# Side-chain changes in an antibody Fv directed at an Ascaris globin

The site addressed here, on the globin domain of the extracellular globin from Ascaris suum, poses a problem of mixed chemistry. Its largely helical surface sets acidic and basic side chains among prolines and aromatic rings, so a binder must cover nonpolar patches without leaving buried charges unpaired. All structures and binding effects described here come from computation, not measurement.

Target sequence: CMKSLEHAKVDTSNEARQDGIDLYKHMFENYPPLRKYFKNREEYTAEDVQNDPFFAKQGQKILLACHVLCATYDDRETFNAYTRELLDRHARDHVHMPPEVWTDFWKLFEEYLGKKTTLDEPTKQAWHEIGREFAKEINKHGR

Starting Fv: VH: QVQLVQSGAEVKKPGASVKVSCKASGYSLTDGAIHWVRQAPGQGLEWMGYIDAGYDAIKYNEKFRGKATMTSDTSASTAYMELSSLRSDDTAVYYCARSEFSLSPLDYWGQGTTVTVSS VL: DIVMTQSPSTLSASVGDRVTITCKASQDIFIALAWYQQKPGKAPKLLISDASTLQSGVPSRFSGSGSGTEFTLTISSLQPDDFATYFCQQYLYFPLTFGQGTKLEIK

Predicted starting complex, target first:
């Protein structure tokens, strides 16, 4: 799964920043109901997403989080602790997302990654397994 | 082409159980959720819950928790719904239907399975 | 639970008529609203998603509009094949809920 992340580049370069923005453009274009969780931005077009610095920052955070989840997957205690920190961080920021919304975001990430590169079957399965374990921990602590 | 094919009609007595199957083809069962929807005779549609085999997630409408049990077998590309302790008011057509995401419409439907509960 | 209320419950119309069916949600559901057509003895068929997006293969005489709490399905020129029951359904909050249905009958 680390090789898959090479195509989504996780750093501060303009190319890496654009990868994070493109993830959110994919979401806003292909899954309109999720826009509900972006208060005052629910009607954004892809151009609006491109031009709002919020999405550049959020995109980098999401890609970094995916990288950390992938890197810690074999250390279940660390993986679960990081997952809980993500949940706690959102709760502290008054962003409450039900477990099914977290799963939908993960599905969108998988779709986005598939657009950026051709994933072989073992790599697809690895990302699915990461998402499955992430969803289990979210469901246990769902607030 | 996506297709959902359900098991045939069932006639049961009160107190029995029934297991309805929903076989998916044209896509992987792990690439979406299978929902179960009930329609009693002459009535509207009622969502019972879903199972997402790709993420091992199940969500029940609380009205049906304890009455319905949803499972899947990805190697057989089949989802199942079991109804327990059947009563006459469980008589209905039961549909399976697919969604791509949890917050998306039901884009493909099975043909329905009629379950009749009579003494 | 979000209550979806359709009006009218029954609508009588003639071929060629323009008909409008209304669906109201008890809470703001943004645009997460689908319309289904169901004929007797058949499974429902998805017509419109996201309040206004027409599904592939659905005739252009069908259209949907609305957001928030009020939504409409319009058939611009009714055809014999359109006599059926229509359901709206919200998918923003669980449990998913349907309207009670609108039966469109030949006059």
């Amino acid at each position: 799964c680390m090789k898959s992340l090479e195509h989504a580049k996780v750093d501060t370069s303009n190319e890496a920043r654009q990868d994070g923005i493109d993830l959110y453009k994919h979401m806003f274009e292909n899954y309109p109901p999720l826009r509900k969780y972006f208060k005052n931005r629910e009607e954004y077009t892809a151009e609006d997403v491109q031009n709002d610095p919020f999405f550049a920052k959020q995109g980098q955070k999401i890609l970094l989080a995916c990288h950390v989840l992938c890197a810690t997957y074999d250390d279940r205690e660390t993986f679960n602790a990081y997952t809980r920190e993500l949940l706690d961080r959102h709760a502290r920021d008054h962003v409450h997302m039900p477990p099914e919304v977290w799963t939908d975001f993960w599905k969108l990430f998988e779709e986005y990654l598939g657009k950026k590169t051709t994933l072989d079957e073992p790599t697809k399965q690895a990302w699915h397994e990461i998402g499955r374990e992430f969803a289990k921990e979210i469901n246990k602590h769902g607030r | 082409q996506v297709q959902l094919v359900q098991s045939g009609a069932e006639v049961k007595k009160p107190g029995a159980s029934v297991k309805v199957s929903c076989k998916a083809s044209g896509y992987s069962l792990t690439d979406g959720a299978i929902h179960w929807v009930r329609q009693a005779p002459g009535q509207g549609l009622e969502w019972m819950g879903y199972i997402d085999a790709g993420y091992d997630a199940i969500k029940y409408n609380e009205k049906f928790r304890g009455k319905a049990t949803m499972t899947s077998d990805t190697s057989a590309s089949t989802a199942y719904m079991e109804l327990s302790s059947l009563r006459s008011d469980d008589t209905a057509v039961y549909y399976c239907a697919r969604s791509e995401f949890s917050l998306s419409p039901l884009d493909y439907w099975g043909q329905g399975t009629t379950v009749t509960v009579s003494s | 639970d979000i209550v979806m209320t359709q009006s009218p419950s029954t609508l009588s119309a003639s071929v060629g008529d323009r008909v409008t069916i209304t669906c109201k949600a008890s809470q703001d559901i943004f645009i997460a609203l689908a319309w289904y057509q169901q004929k007797p003895g058949k499974a429902p068929k998805l017509l419109i998603s996201d309040a206004s997006t027409l599904q592939s293969g659905v005739p252009s005489r069908f259209s949907g509009s609305g957001s928030g709490t009020e939504f409409t399905l319009t058939i611009s020129s009714l055809q014999p094949d359109d006599f059926a029951t229509y359901f709206c359904q919200q998918y923003l909050y669980f449990p998913l809920t349907f309207g009670q249905g609108t039966k469109l009958e030949i006059k």

The prefixes H: and L: mark the binder's heavy and light chains, and unprefixed residues belong to the target. Numbering is sequential along each chain and follows no antibody scheme.

In the starting model, CDR-H2 lays H:Y55 across the helical face, with salt bridges from H:D52 to K107, H:D56 to R132 and H:K59 to E100. CDR-H3 sits around Y31 and D104, while the light chain mainly covers P32, P33 and their neighbours. Each step modifies, and is compared with, the current lead: the best design so far, initially the starting Fv.

1. With H:Y55I, H:S102G and L:F30I, the design ranks lower. In the current lead, H:Y55 rests against T103, W106, K107, H128 and G131 and hydrogen-bonds to E110, H:S102 bonds to D104, and L:F30 in CDR-L1 covers P33, R35 and E42. The variant cannot be placed reliably. Losing two aromatic rings plausibly costs packing, but no single change can be blamed.

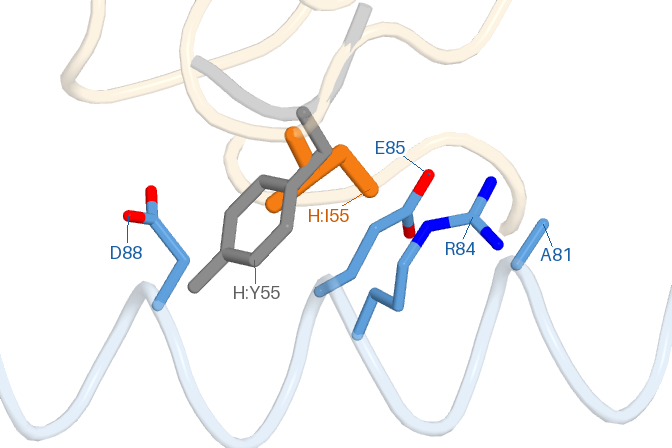
H:Y55I near target A81, R84, E85 and D88 (blue), with the old side chain gray, the new one orange and the old binder overlaid on the new pose. Here and below, any dashes link polar atoms that lie close in one sampled model; only those that persist from model to model count as bonds in the text.

2. Combining H:Y55I, H:S102N and L:A32L has a negative predicted effect. Besides altering the same heavy-chain contacts, this enlarges the CDR-L1 alanine that lies against P33. Leucine might crowd the proline, although the pose is too uncertain to show this and the changes are not separated.

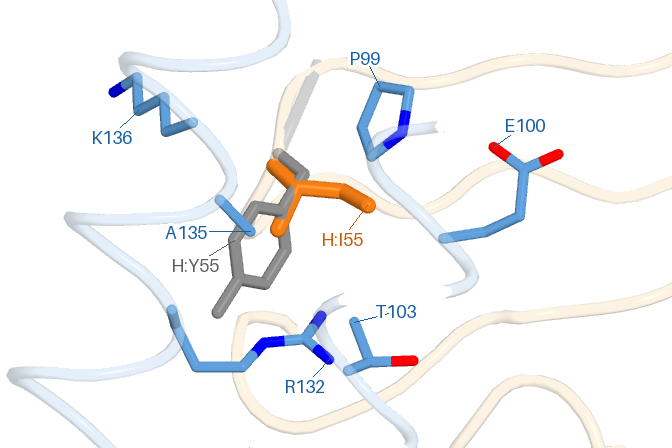
H:Y55I near target E100, T103, R132 and A135, with the old binder overlaid on the new pose.

3. H:S102R leaves predicted affinity about level and is not retained. Arginine keeps this CDR-H3 position's contact with E100 and backbone hydrogen bond to D104, but lacks the serine's side-chain bond. Elsewhere, H:L103 gains packing against P33 and L34, while CDR-H2 loses hydrogen bonds to E110 and R132. Gains and losses may cancel.

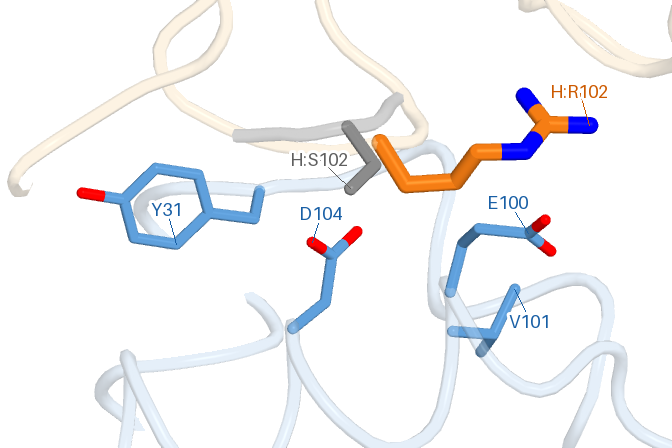
H:S102R with target Y31, E100, V101 and D104.

4. The variant carrying H:Y55H, H:F101V and H:S102H underperforms in silico. H:F101 in CDR-H3 originally fits among Y31, D104, K107, L108 and E111. Valine has less reach, and histidine at H:55 offers a smaller, more polar ring than tyrosine. Reduced coverage is a possible cause, but no dependable pose supports it.

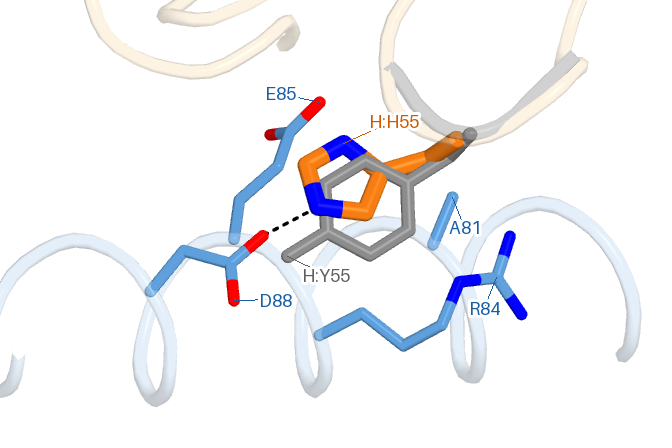
H:Y55H near target A81, R84, E85 and D88, with the old binder overlaid on the new pose.

5. With H:F101N alone, the Fv is predicted to bind more weakly. The phenyl ring's contacts give way to an unresolved binding arrangement. A short polar amide is probably a poor substitute against Y31, L108 and the aliphatic stem of K107.

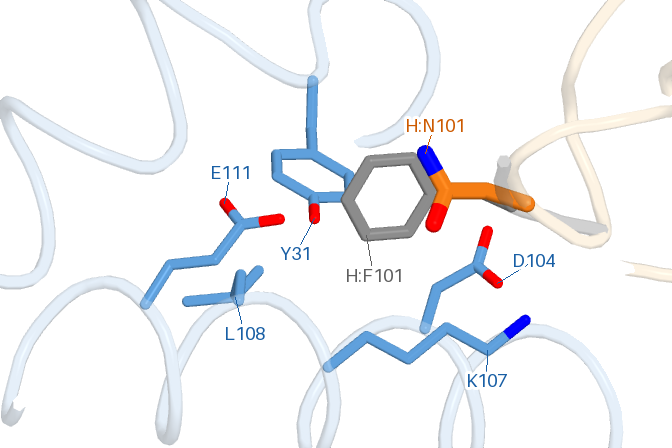
H:F101N with target Y31, D104, K107, L108 and E111.

6. H:G54Y is introduced in CDR-H2, and predicted affinity falls. The glycine backbone hydrogen-bonds to R132, whereas no contacts can be assigned confidently to the tyrosine. Glycine permits close approach and unusual backbone angles, either of which a bulky residue could compromise.

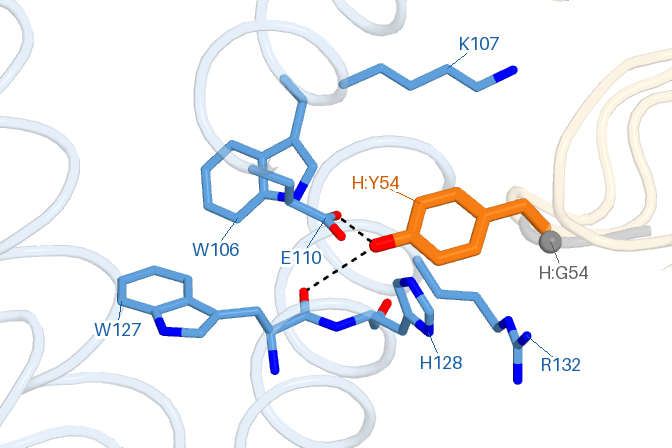
H:G54Y with target W106, E110, W127, H128 and R132.

7. For H:Y55S, the predicted effect is negative. Serine retains a hydroxyl but lacks the ring that spans T103 to G131 on the helical face, and the complex becomes poorly defined. This isolated change suggests that a small polar group cannot replace the tyrosine's packing at this site.

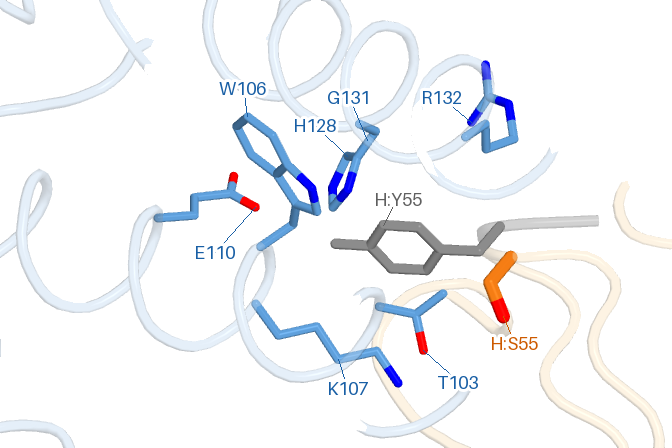
H:Y55S with target T103, W106, K107, E110 and H128.

8. Together, H:S28T, H:F101Y and H:S102Q outperform the starting Fv in silico, giving a new current lead. H:Y101 keeps the phenylalanine's packing and adds a hydrogen bond to E111. H:Q102 gives up the serine's side-chain bond to D104, preserves the backbone bond and extends its packing from E100 to T103 and D104. H:Y50 and H:L103 also engage E100, while L:Y91 leaves P33. Neither residue at H:28 in CDR-H1 makes steady contact, so the CDR-H3 changes are the likelier contributors, although none is tested alone.

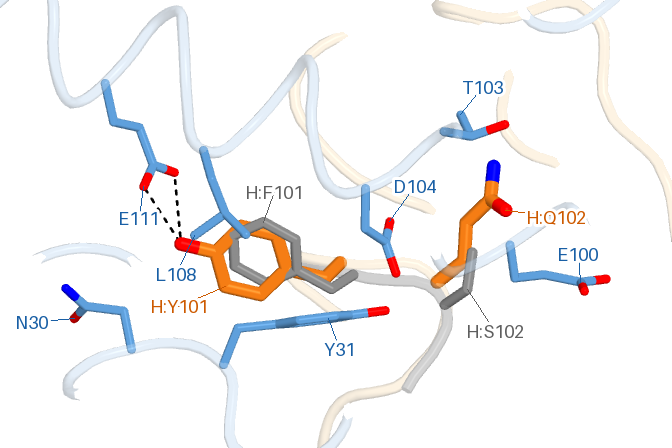
H:F101Y and H:S102Q with target Y31, E100, T103, D104, L108 and E111.

9. H:Y55N ranks about level with the current lead and is not adopted. The tyrosine lies against T103, W106, H128, G131 and R132, but the variant docks differently, with asparagine touching A81 and hydrogen-bonding to E85. The tie therefore does not show that asparagine suits the original patch.

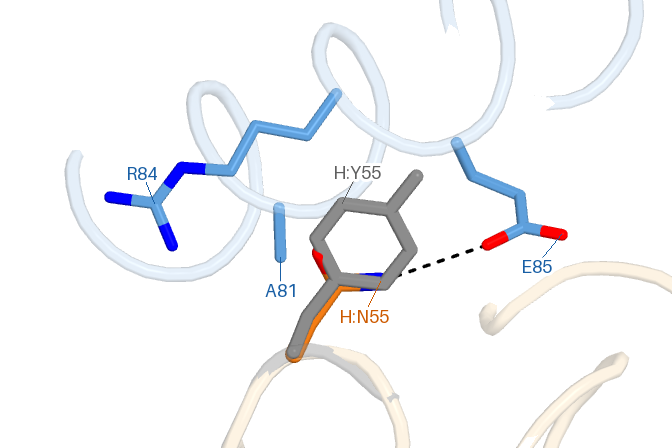
H:Y55N near target A81, R84 and E85, with the old binder overlaid on the new pose.

10. The predicted effect of L:L92I in CDR-L3 is neutral, so leucine stays. Leucine contacts K36, whereas isoleucine meets H67, V68 and A71 in a different pose. The contacts do not explain why so conservative a change relocates the modelled binder.

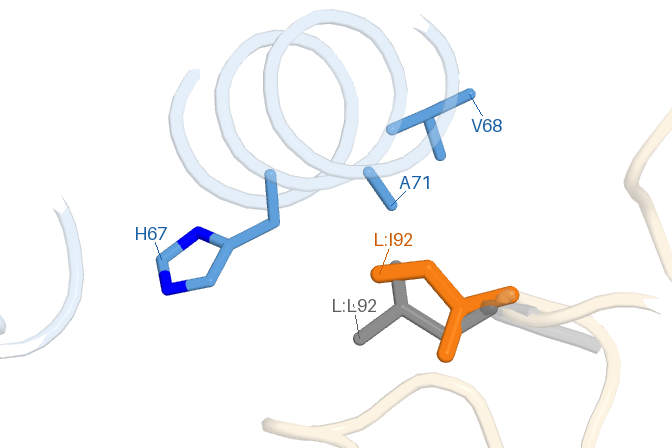
L:L92I near target H67, V68 and A71, with the old binder overlaid on the new pose.

11. L:F94Y, also in CDR-L3, leaves predicted affinity essentially unchanged and is set aside. Both rings lie against E100, and the added hydroxyl finds no hydrogen-bond partner on the target. The H:G54 backbone bond moves from R132 to H128, apparently an even exchange.

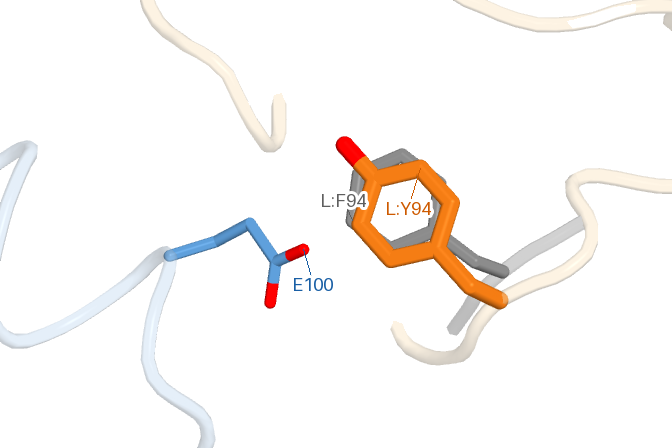
L:F94Y with target E100.

12. H:Y55F performs on a par with the current lead in silico, and tyrosine is kept. Phenylalanine maintains contact with T103, W106, G131 and R132 and trades H128 for K107, while H:Y50 loses its packing against E100. Taken with step 7, this suggests that the ring matters more than the hydroxyl in this pose.

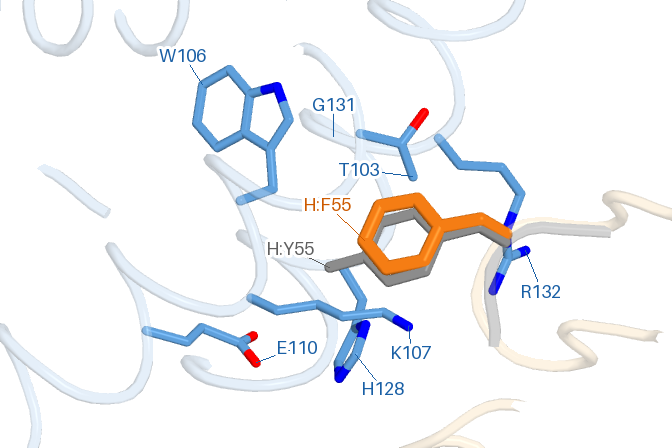
H:Y55F with target T103, W106, K107, H128, G131 and R132.

13. With L:F94A, the Fv is predicted to bind more tightly and becomes the current lead. Alanine only grazes E100, where the ring had rested. Neighbouring L:Y93 now reaches P98, L:I31 meets P33, and the H:L103 backbone bonds to Y31, although H:G54 loses its bond to R132. Since phenylalanine and tyrosine rank alike, removing bulk beside the glutamate may let the surrounding loops settle more favorably.

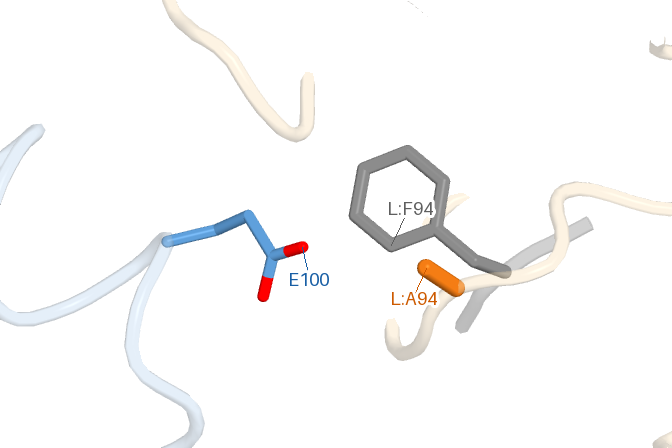
L:F94A with target E100.

14. H:A33V in CDR-H1 ranks slightly higher and is carried into the current lead. Alanine has no persistent target contact, and valine just brushes K107. The added methyl groups may fill a little space or steady the loop, but the contacts offer little explanation.

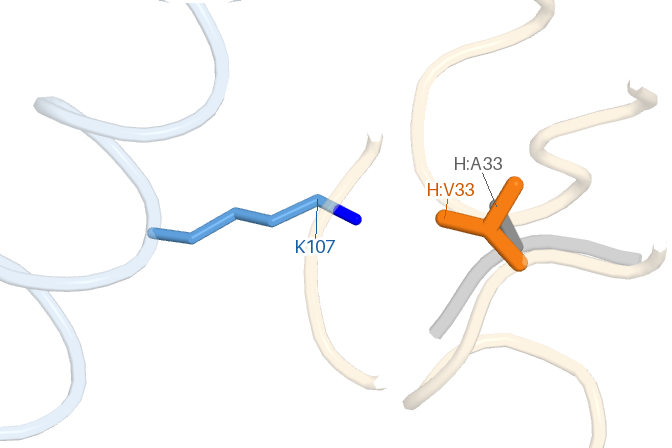
H:A33V with target K107.

15. When H:G54E, H:L103R and L:Y93I are combined, predicted affinity falls sharply. In the current lead, the H:G54 backbone bonds to H128, H:L103 touches E100 and bonds through its backbone to Y31 and D104, and L:Y93 covers P98. No reliable pose emerges for the variant. Long charged side chains could disrupt these close backbone contacts, but the individual costs are unknown.

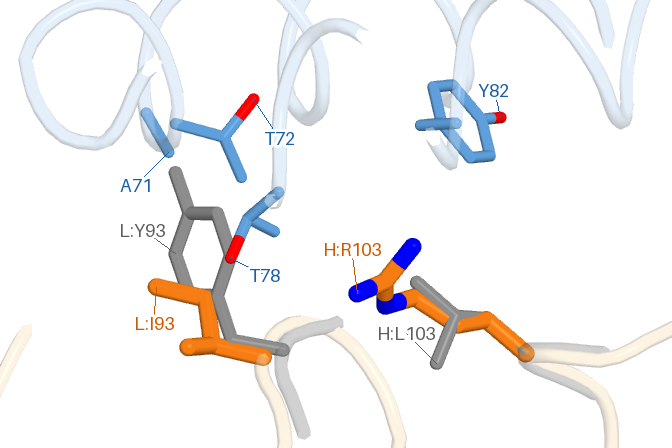
H:L103R and L:Y93I near target A71, T72, T78 and Y82, with the old binder overlaid on the new pose.

16. H:Y50K, H:Y55T and L:F30W together have a strongly negative predicted effect. They remove the CDR-H2 tyrosine that bonds to E100, take the ring off the W106 patch and enlarge the residue covering P33, R35, K36 and E42. The new contacts cannot be resolved. A penalty for threonine would agree with step 7, although either accompanying change may contribute.

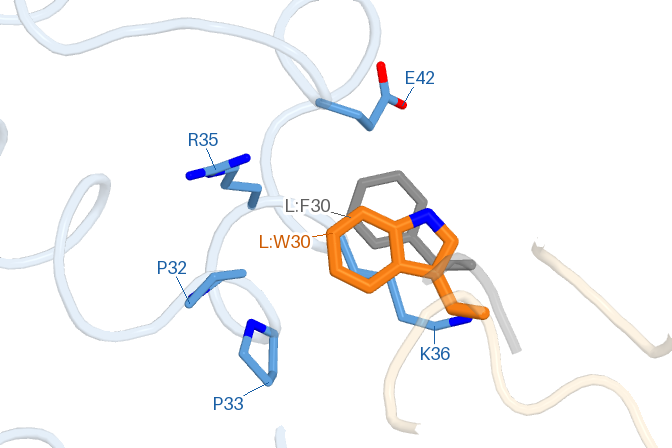
L:F30W with target P32, P33, R35, K36 and E42.

17. The design with H:Y101N, L:D50I and L:Y93E ranks lower and is discarded. Asparagine retains only D104 from the tyrosine's broad footprint and loses the bond to E111. In CDR-L2, L:I50 touches N30 instead of P32 and P33, while L:E93 exchanges packing against P98 for a salt bridge with K36. H:Y50 also disengages from E100. The new contacts apparently fail to offset the losses, consistent with step 5.

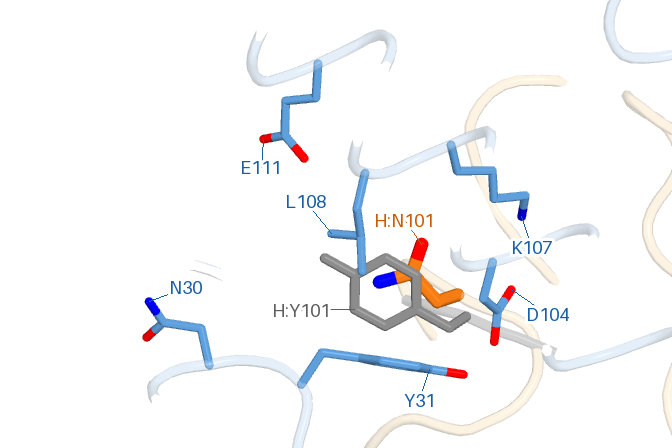
H:Y101N with target N30, Y31, D104, K107, L108 and E111.

The best design overall is the one from step 14, carrying H:S28T, H:A33V, H:F101Y, H:S102Q and L:F94A. It ranks far higher than the starting Fv, and its interface is predicted with moderate confidence.

Final Fv: VH: QVQLVQSGAEVKKPGASVKVSCKASGYTLTDGVIHWVRQAPGQGLEWMGYIDAGYDAIKYNEKFRGKATMTSDTSASTAYMELSSLRSDDTAVYYCARSEYQLSPLDYWGQGTTVTVSS VL: DIVMTQSPSTLSASVGDRVTITCKASQDIFIALAWYQQKPGKAPKLLISDASTLQSGVPSRFSGSGSGTEFTLTISSLQPDDFATYFCQQYLYAPLTFGQGTKLEIK

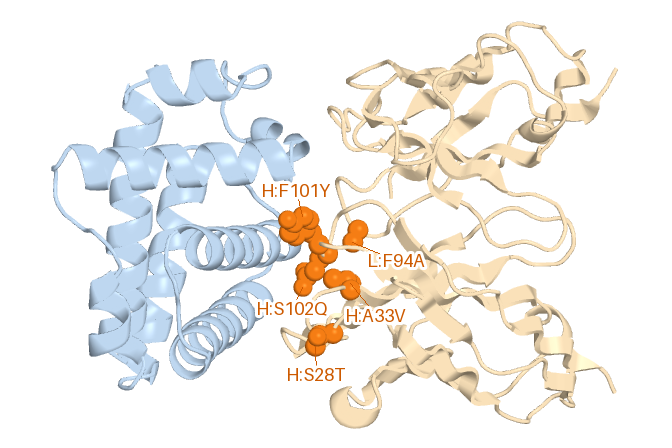
The final complex, with the target pale blue, the binder pale orange and side chains that differ from the start as orange spheres.

For this target, the predictions favor two aromatic anchors on the heavy chain. At H:55, tyrosine or phenylalanine covers the patch around W106. At H:101, a ring fits among Y31, K107 and L108, with tyrosine also bonding to E111. Around them, the preferred model pairs H:D52 with K107, H:D56 with R132, and H:K59 and H:Y50 with E100. H:102 accepts serine, arginine or glutamine, each preserving the backbone bond to D104, and the H:L103 backbone secures Y31 and D104. The light chain supplies mostly nonpolar cover, with L:F30, L:I31 and L:A32 around P32 and P33, L:L92 at K36 and L:Y93 at P98.

The predictions also favor glycine at H:54, alanine over an aromatic residue at L:94 and, slightly, valine at H:33. They argue against bulk at H:54 and against small polar or aliphatic replacements for either anchor, which accompany a lower rank or a different pose. Placing a positive charge at H:50 or H:103 merely because E100 lies nearby also finds no support, although that evidence comes only from combined changes.